The target is a DUF3850 domain-containing protein from Clostridium.

Target sequence: MKKHELKLLIKYFKDVEQGRKTFELRKNDRDFQVGDTLILKEYHPGDTDYKDGIYIPAHYTNNETVKKIVYILQGGQCGLEEGYVILGIQ

Starting nanobody, numbered sequentially along its chain: QVQLVESGGGLVQPRGSLRLSCAASGFISIFDYISWYRQAPGKEREMVSTIDIFTSTKNYSDSVKGRFTISRDNAKNTVYLHMNSLKPEDTAVYYCNAETNWDDPWGQGTQVTVSS

Here is the predicted structure of the unmutated complex.
């Protein structure tokens, strides 16, 4: 049983944390298995709308949420390209 | 894997205009953001403009607001940077970047030179 640390864009973080978004579309660049743990680390992609013209570079916020893989839909079918997976998470 | 290719750079006179293109090898609609960055010699790379692909919300750095416009053509899987009122300080290599949860590809860059 492995633990995978993954980036999660801030726009999705609350919905994943609260269990409204129960899936993750990911590049299949890890050995994902059902029963593995995802450590989803909140990531801010940066913002130039900061006052005084100072922009905030992209960074991790230090918030994270932990989910378990309960299902895997493999790519190469139904419009999901080869090399990608949809991970069902709880 | 989606690849990004920039084009449209070149030599242009001050107050001139130029349109940069960022062509994707796949659908741009799979990304959350597509952004333009630039890097001048001896300087750090800086964000120029970004577009949220889902909402079409656009952001610009203060140095380019009112002069540059980001836009997209979904049918061509291409994002554009329309540059107007160009200044010598806009001289840089311009890079396209896309961002999503699982990937953040970069293009190779295109040179823009604004002669004085």
């Amino acid at each position: 049983m492995k633990k995978h640390e993954l980036k999660l864009l801030i726009k999705y973080f609350k919905d994943v944390e609260q269990g409204r978004k129960t899936f993750e579309l990911r590049k299949n660049d890890r050995d994902f298995q059902v029963g593995d743990t995802l450590i989803l680390k909140e990531y801010h992609p940066g913002d130039t709308d900061y006052k005084d013209g100072i922009y905030i570079p992209a960074h991790y916020t230090n918030n994270e949420t932990v989910k378990k893989i309960v299902y895997i839909l493999q790519g190469g079918q139904c419009g999901l390209e080869e090399g990608y997976v949809i991970l069902g998470i709880q | 894997q989606v690849q990004l290719v920039e084009s449209g750079g070149g030599l242009v006179q001050p107050r001139g205009s130029l349109r940069l293109s960022c062509a994707a090898s796949g659908f741009i609609s799979i990304f959350d953001y597509i952004s333009w960055y630039r890097q001048a010699p001896g300087k750090e790379r800086e964000m120029v403009s970004t577009i949220d692909i889902f909402t079409s919300t656009k952001n610009y750095s203060d140095s380019v607001k009112g002069r540059f416009t980001i836009s997209r053509d979904n049918a061509k899987n291409t994002v554009y940077l329309h540059m107007n009122s160009l200044k010598p300080e806009d001289t840089a290599v311009y890079y396209c970047n896309a961002e999503t949860n699982w990937d953040d590809p970069w293009g190779q860059g295109t040179q823009v030179t604004v002669s004085s």

All structures and binding outcomes here come from computation rather than experiment.

## Mutant 1: Asp32→Thr

In predicted binding, the Asp32→Thr mutant is impaired relative to the starting design. Asp32, in the binder's CDR1, forms a salt bridge with target Lys11, hydrogen-bonds to Tyr12, and lies against both and Leu9. With threonine, the nanobody cannot be placed reliably, probably because a neutral side chain cannot replace the charge pair. The starting design remains the current lead.

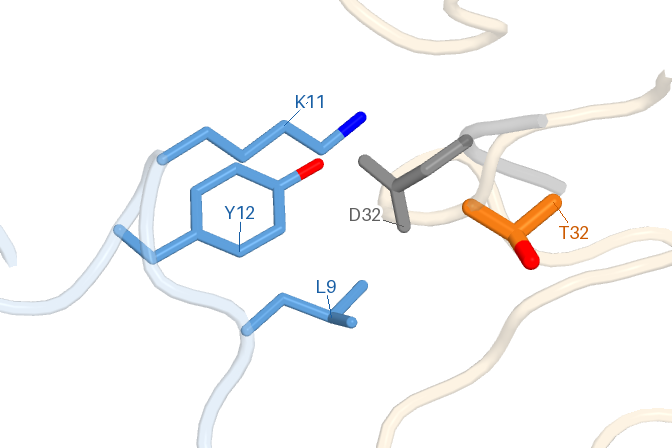
Asp32→Thr, with the old side chain in gray, the new one in orange, and target Leu9, Lys11 and Tyr12 in blue. The close-ups each come from a single predicted structure, whose polar contacts are dashed; the text goes by what most predictions agree on, which may be fewer bonds.

## Mutant 2: Trp102→Ser

The Trp102→Ser mutant is expected to bind far more strongly than the current lead. The CDR3 tryptophan rests against target Leu25, Arg26, Lys27 and Tyr84. Serine touches only Lys27 but hydrogen-bonds to its backbone, while binder Asp103 gains a salt bridge to the same lysine. The smaller residue may let the loop make polar contacts suited to this basic patch. This mutant becomes the lead.

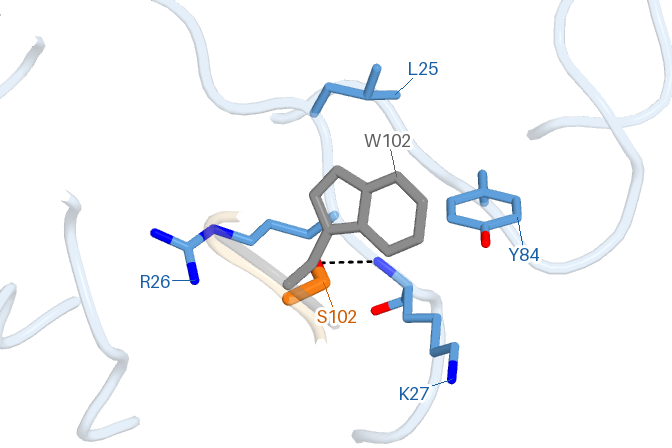
Trp102→Ser beside target Leu25, Arg26, Lys27 and Tyr84.

## Mutant 3: Asn59→Ser

With Asn59→Ser, the nanobody is computed to bind more strongly than the current lead. In CDR2, Asn59 only grazes target Thr48 and Asp49, whereas serine hydrogen-bonds to Thr48. In the binder's framework, Tyr60 loses its backbone hydrogen bond to Thr48, but Tyr37 gains one to the backbone of target Pro45, and Glu46 meets target Tyr50 and Tyr55. The shorter side chain seems to seat this target loop better. Ser59 is carried forward.

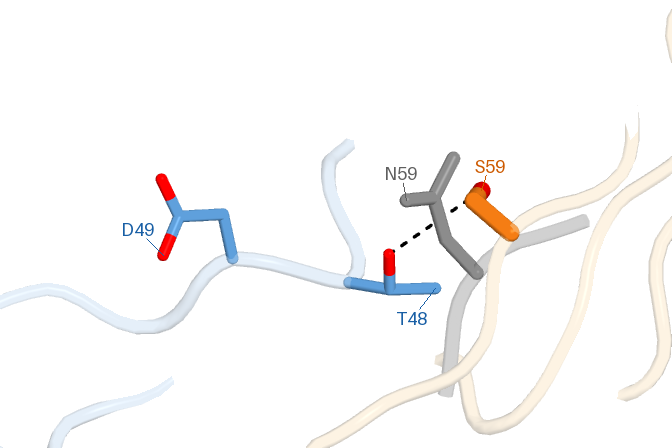
Asn59→Ser beside target Thr48 and Asp49.

## Mutant 4: Glu99→Ile

Modelled binding is impaired by Glu99→Ile. The CDR3 glutamate pairs with target Lys7 and touches Leu9. Isoleucine keeps the Leu9 contact and adds Pro45, while binder Asp104 takes over the salt bridge. The recently gained contacts of binder Tyr37 and Glu46 disappear, and the added nonpolar contact apparently does not compensate. The mutation is dropped.

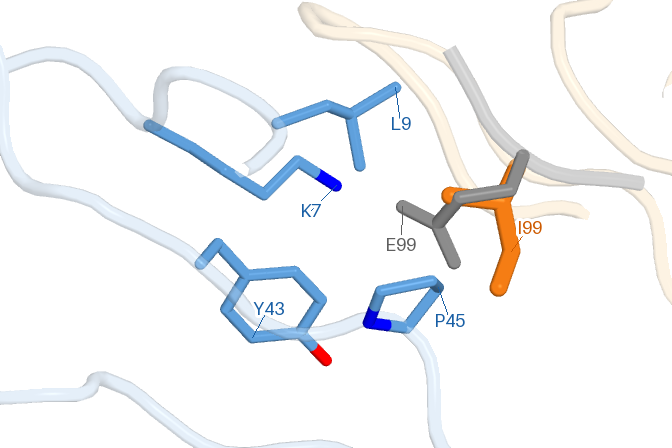
Glu99→Ile among target Lys7, Leu9, Tyr43 and Pro45.

## Mutant 5: Ser102→Arg

The Ser102→Arg mutant is expected to bind far more weakly than the current lead. Serine's hydrogen bond to the backbone of target Lys27 gives way to a complex too uncertain to interpret. Repulsion from target Arg26 and Lys27 is a likelier cause than bulk alone, since tryptophan fits here in the starting design. The lead keeps Ser102.

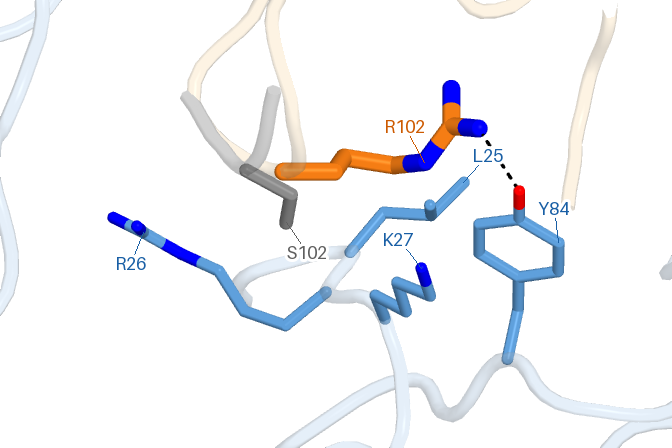
Ser102→Arg near target Leu25, Arg26, Lys27 and Tyr84.

## Mutant 6: Thr100→Asn/Ser102→Trp

With Thr100→Asn/Ser102→Trp, the nanobody is predicted to bind more strongly than the current lead. In CDR3, Asn100 keeps the backbone hydrogen bond that threonine makes to target Lys7. Trp102 trades serine's hydrogen bond for broad contact with target Arg26, Lys27 and Tyr84. Binder Tyr60 regains its bond to target Thr48, while binder Tyr37 loses its bond to Pro45 and Asp103 its salt bridge.

Given mutant 2, Asn100 may shape the loop to suit tryptophan, but neither mutation is tested alone in this background and the contacts do not settle the matter. Both join Ser59 in the new lead.

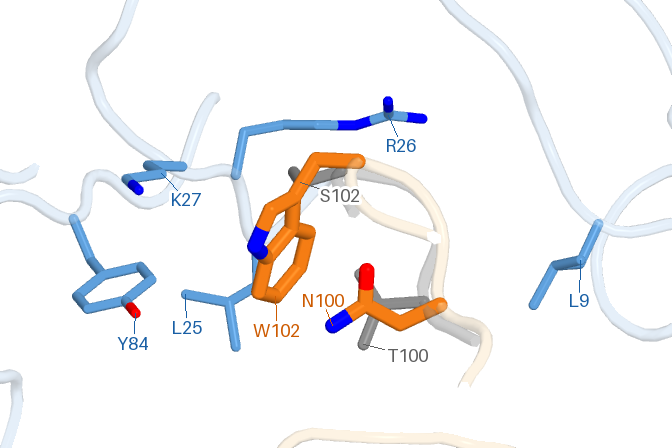
Thr100→Asn/Ser102→Trp with target Leu9, Leu25, Arg26, Lys27 and Tyr84.

## Mutant 7: Tyr33→Leu/Phe54→Asn

In predicted binding, the Tyr33→Leu/Phe54→Asn mutant is severely impaired. Tyr33 in CDR1 lies against target Lys11 and Pro45, while Phe54 in CDR2 only brushes Lys11 and Tyr12. Without the two rings, no dependable binding mode emerges. Its closer contacts make Tyr33 the likelier source of the loss, although the pair cannot establish that. Neither mutation is kept.

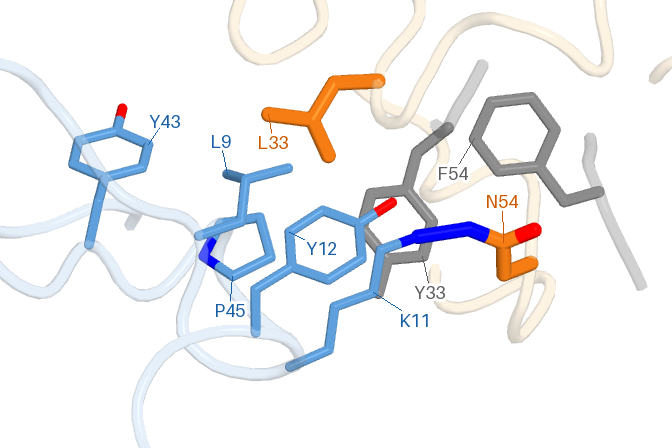
Tyr33→Leu/Phe54→Asn with target Leu9, Lys11, Tyr12, Tyr43 and Pro45.

## Mutant 8: Asn101→Ser/Asp103→Tyr

The Asn101→Ser/Asp103→Tyr mutant is expected to show much weaker binding than the current lead. In CDR3, Asn101 nestles among target Leu8, Leu9, Tyr12 and Arg26. Its side chain hydrogen-bonds to the Leu9 backbone, and its own backbone to Arg26. Binder Asp103 scarcely reaches target Lys7.

The mutant's placement is uncertain. Serine may be too short to replace the amide, though the new tyrosine could also interfere. The lead is unchanged.

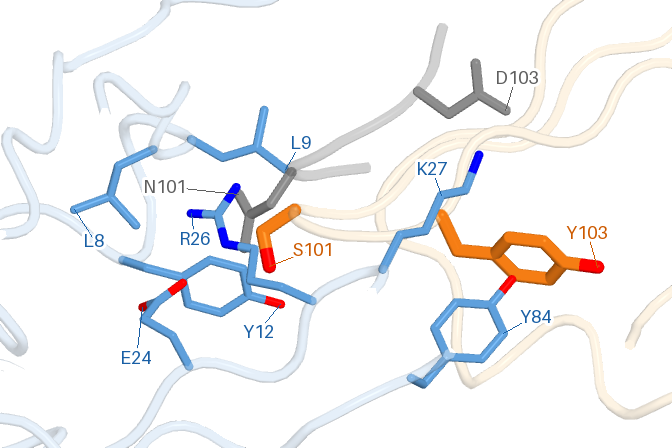
Asn101→Ser/Asp103→Tyr with target residues including Leu8, Leu9, Tyr12 and Arg26.

## Mutant 9: Asp32→Glu/Asn101→Asp

With Asp32→Glu/Asn101→Asp, the nanobody is computed to bind far more weakly than the current lead. Both mutations look conservative, yet they leave no well-defined complex. Glutamate lengthens the side chain that engages target Lys11 and Tyr12, and aspartate lacks the amide hydrogen that Asn101 may donate to the backbone of target Leu9. Either could upset a precise fit, and both are discarded.

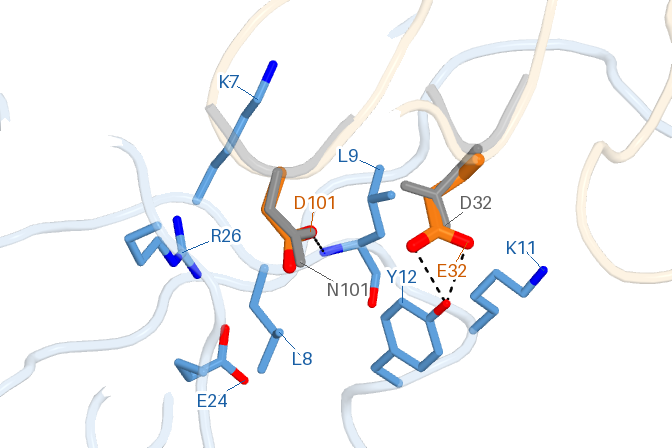
Asp32→Glu/Asn101→Asp with target residues including Leu9, Lys11, Tyr12 and Arg26.

## Mutant 10: Ser59→Gly

Predicted binding is impaired by Ser59→Gly. In the current lead, Ser59 sits against target Thr48, which glycine hardly reaches. Binder Tyr37 also loses the hydrogen bond and packing it now has with target Tyr55, and binder Glu46 parts from target Tyr50. A small side chain at 59 may help steady the framework against this loop. Ser59 stays.

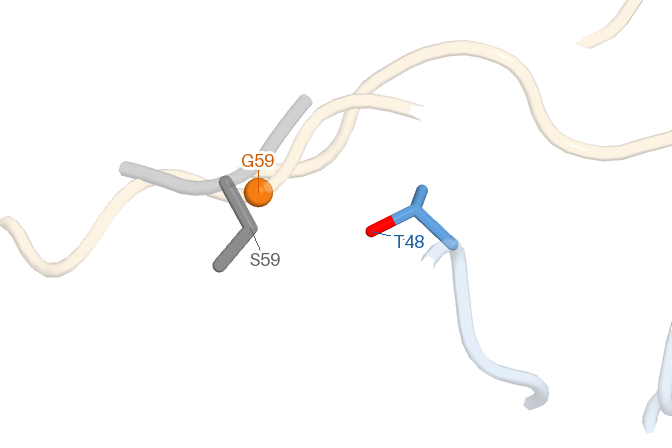
Ser59→Gly beside target Thr48.

## Mutant 11: Tyr33→Val

The Tyr33→Val mutant is expected to bind far more weakly than the current lead. Where tyrosine spans target Lys11 and Pro45, valine merely skims Pro45. Binder Tyr37 again separates from target Tyr55, and Glu46 from Tyr50. This single mutation suggests that nonpolar character is not enough at 33 without the ring's reach and flat surface. It is rejected.

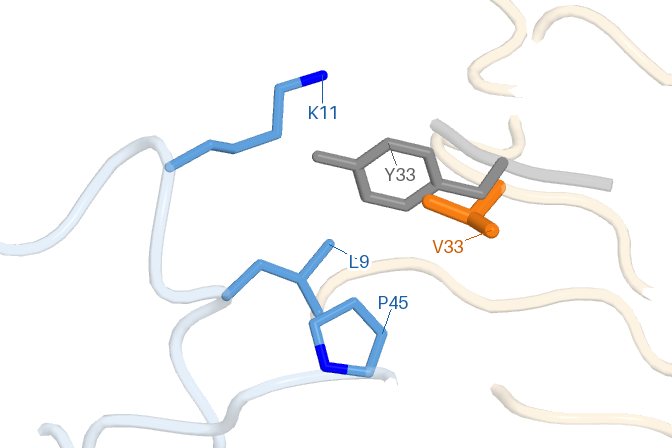
Tyr33→Val near target Leu9, Lys11 and Pro45.

## Mutant 12: Tyr33→Asp

With Tyr33→Asp, the nanobody is predicted to bind much more weakly than the current lead. Aspartate replaces the ring's packing with a salt bridge to target Lys11, but binder Asp32 loses its own bridge to that lysine. At target Tyr55, binder Met47 gains a backbone hydrogen bond while Tyr37 loses contact. With binder Asp32 and Asp52 already serving Lys11, a third acid probably just competes. Tyr33 is retained.

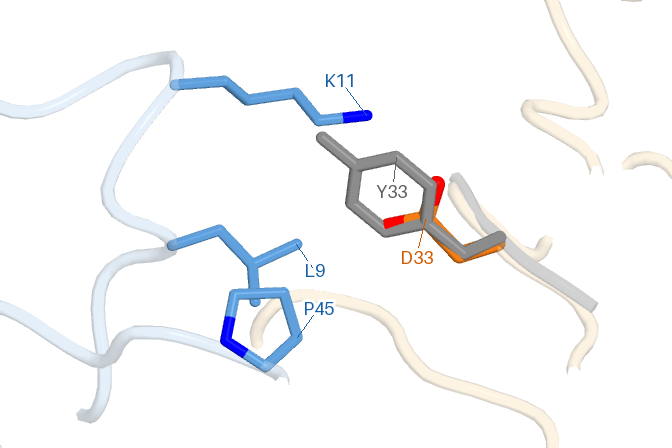
Tyr33→Asp near target Leu9, Lys11 and Pro45.

## Mutant 13: Asp32→Glu

In modelled binding, Asp32→Glu alone is severely impaired. Glutamate makes the same kinds of contact as aspartate with target Leu9, Lys11 and Tyr12, so the local interactions do not explain the large loss. Binder Tyr37 does leave target Tyr55, hinting that the extra methylene shifts the whole nanobody. The lead keeps Asp32.

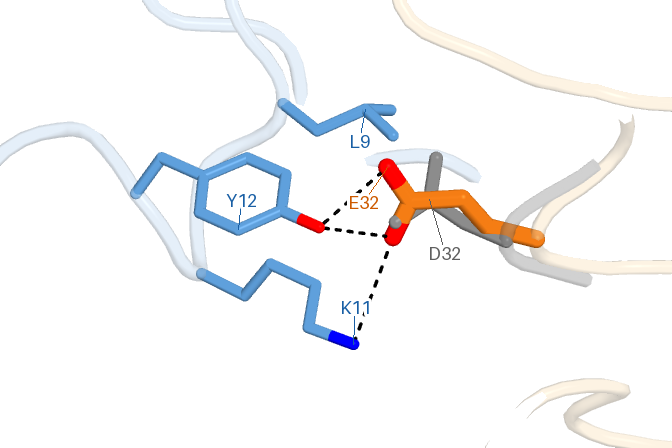
Asp32→Glu beside target Leu9, Lys11 and Tyr12.

## Mutant 14: Ser59→Asn

The reversion Ser59→Asn is expected to bind more weakly than the current lead. Like glycine, asparagine makes only glancing contact with target Thr48 and costs the same framework contacts with target Tyr50 and Tyr55. Since both a smaller and a larger residue fare worse, serine appears to match the available space. It remains in the lead.

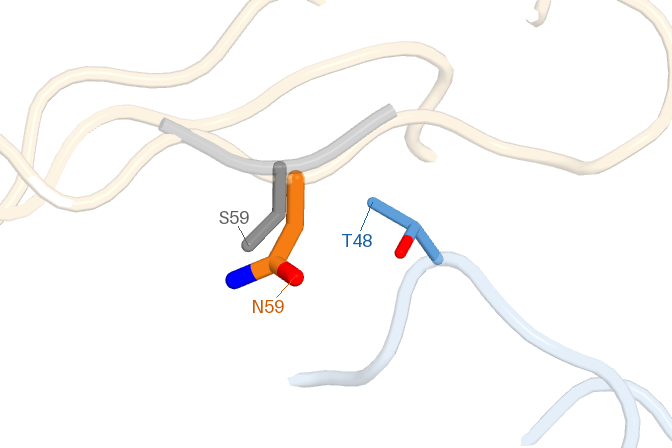
Ser59→Asn beside target Thr48.

## Mutant 15: Asp52→Asn

With Asp52→Asn, the nanobody is computed to bind far more weakly than the current lead. Asp52 in CDR2 supplies the second salt bridge to target Lys11, and the mutant finds no reliable orientation. Because asparagine has nearly the same shape but is neutral, the result points to a need for the charge itself. Asp52 stays.

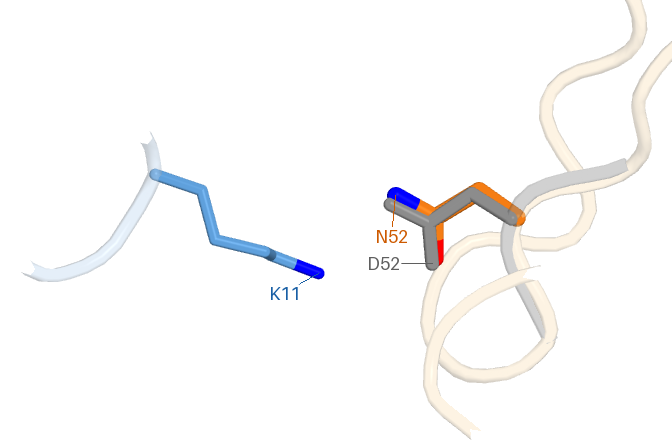
Asp52→Asn beside target Lys11, with the mutant laid onto the earlier design's pose.

## Mutant 16: Asn100→Val/Trp102→Ile

Predicted binding is greatly impaired by Asn100→Val/Trp102→Ile. In the lead, these residues provide a backbone hydrogen bond to target Lys7 and a ring against Arg26, Lys27 and Tyr84. The mutant's contacts cannot be assigned with confidence. Two β-branched residues may strain CDR3, and isoleucine offers neither tryptophan's ring nor serine's hydroxyl, but the effects cannot be separated. Both mutations are dropped.

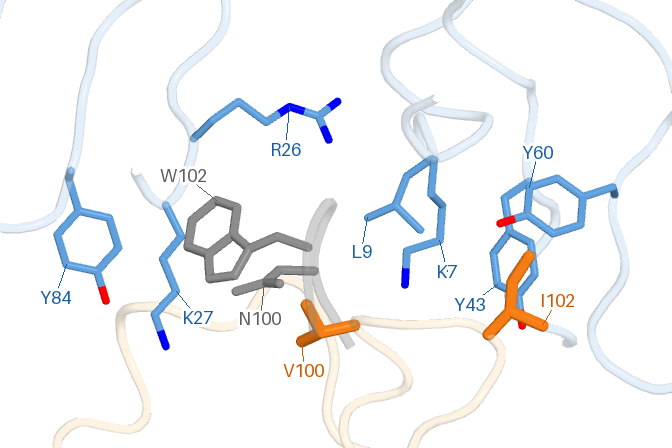
Asn100→Val/Trp102→Ile laid onto the earlier design's pose, with target residues including Lys7, Arg26, Lys27 and Tyr84.

## Mutant 17: Glu99→Asp/Asn101→Ile

The Glu99→Asp/Asn101→Ile mutant is expected to show far weaker binding than the current lead. It yields no trustworthy structure of the complex. The shorter acid at 99 may struggle to reach target Lys7, and isoleucine at 101 cannot make a side-chain hydrogen bond to the backbone of target Leu9. Either or both could be responsible, and the lead stands.

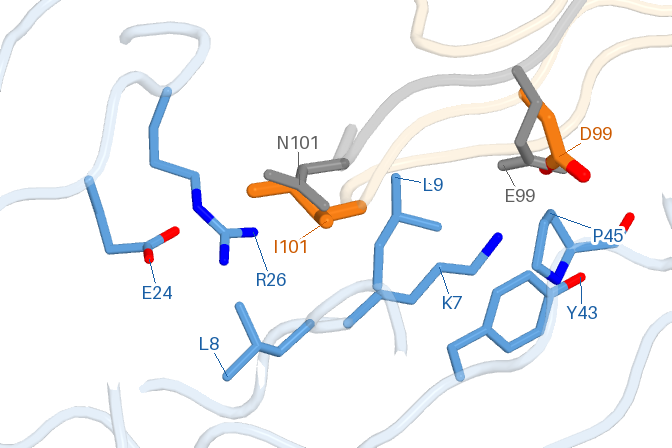
Glu99→Asp/Asn101→Ile with target residues including Lys7, Leu8, Leu9 and Arg26.

## Mutant 18: Asp104→Glu

With Asp104→Glu, the nanobody is predicted to bind more weakly than the current lead. The CDR3 aspartate only just reaches target Lys7, whereas glutamate forms a salt bridge with it. Binder Met47 gains a backbone hydrogen bond to target Tyr55, but Tyr37 loses that residue and Glu46 loses target Tyr50. Since binder Glu99 already pairs with Lys7, the new bridge may add too little to cover these losses. The mutation is not kept.

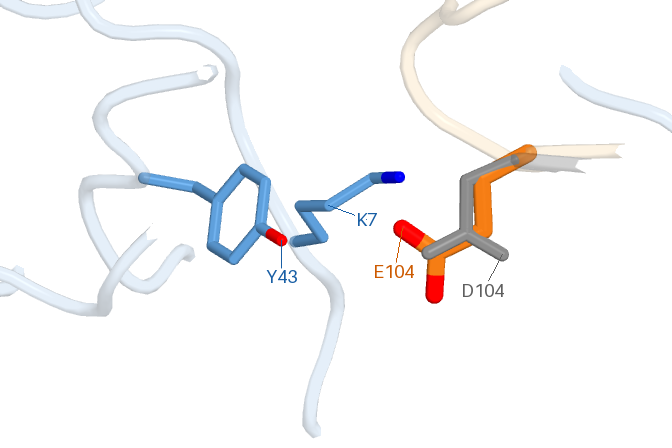
Asp104→Glu near target Lys7 and Tyr43.

## Mutant 19: Asn100→Trp

In computed binding, the Asn100→Trp mutant is severely impaired. Asn100 bonds to target Lys7 through its backbone, which might suggest that any side chain would serve, yet tryptophan leaves the binding mode unresolved. Threonine and asparagine both fit, so the large indole probably crowds or reshapes CDR3. Asn100 is retained.

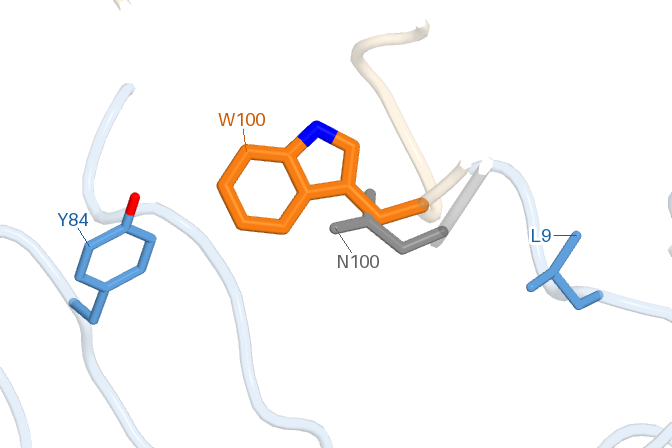
Asn100→Trp near target Leu9 and Tyr84.

## What the predictions favor

The best design overall is mutant 6, which differs from the start by Asn59→Ser/Thr100→Asn. It is predicted to bind far more strongly than the starting nanobody, and its interface is modelled with confidence.

Final sequence: QVQLVESGGGLVQPRGSLRLSCAASGFISIFDYISWYRQAPGKEREMVSTIDIFTSTKSYSDSVKGRFTISRDNAKNTVYLHMNSLKPEDTAVYYCNAENNWDDPWGQGTQVTVSS

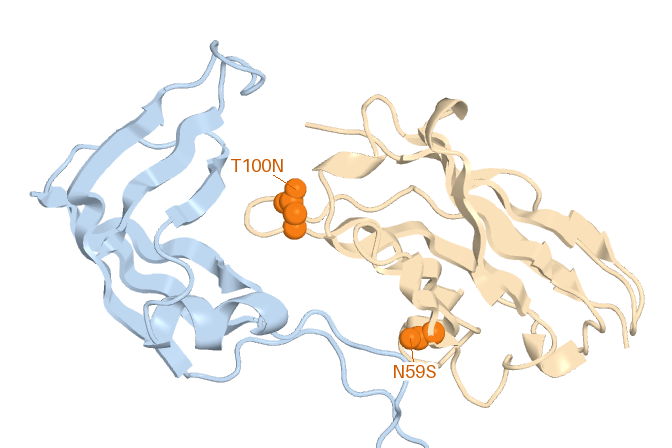
The final complex, with the target in pale blue, the binder in pale orange, and side chains that differ from the start as orange spheres.

Around the target's helical Lys11 and Tyr12, the predictions favor aspartates at binder positions 32 and 52, with a tyrosine at 33 spanning Lys11 and Pro45. Along the target's strands, they favor a CDR3 with Glu99 paired to Lys7, a compact residue at 100, and Asn101 bonded to the Leu9 backbone, although the evidence for Asn101 comes only from its contacts and from double mutants. At 102, facing target Arg26, Lys27 and Tyr84, the preference seems to depend on context: serine does better alongside Thr100, but the best design pairs tryptophan with Asn100.

Against the target loop from Pro45 to Tyr55, the favored binder has serine at 59 and uses framework residues Tyr37, Glu46, Met47, Tyr60 and Ser61. Several mutants with weaker predicted binding lose part of this contact, even when the mutation lies elsewhere.

The predictions disfavor neutralizing either aspartate at Lys11, lengthening Asp32, removing the ring at 33, and placing bulk at 100 or arginine at 102. They also give no reward for aiming another acid at a target lysine that is already paired, since both such salt bridges come at the expense of existing contacts.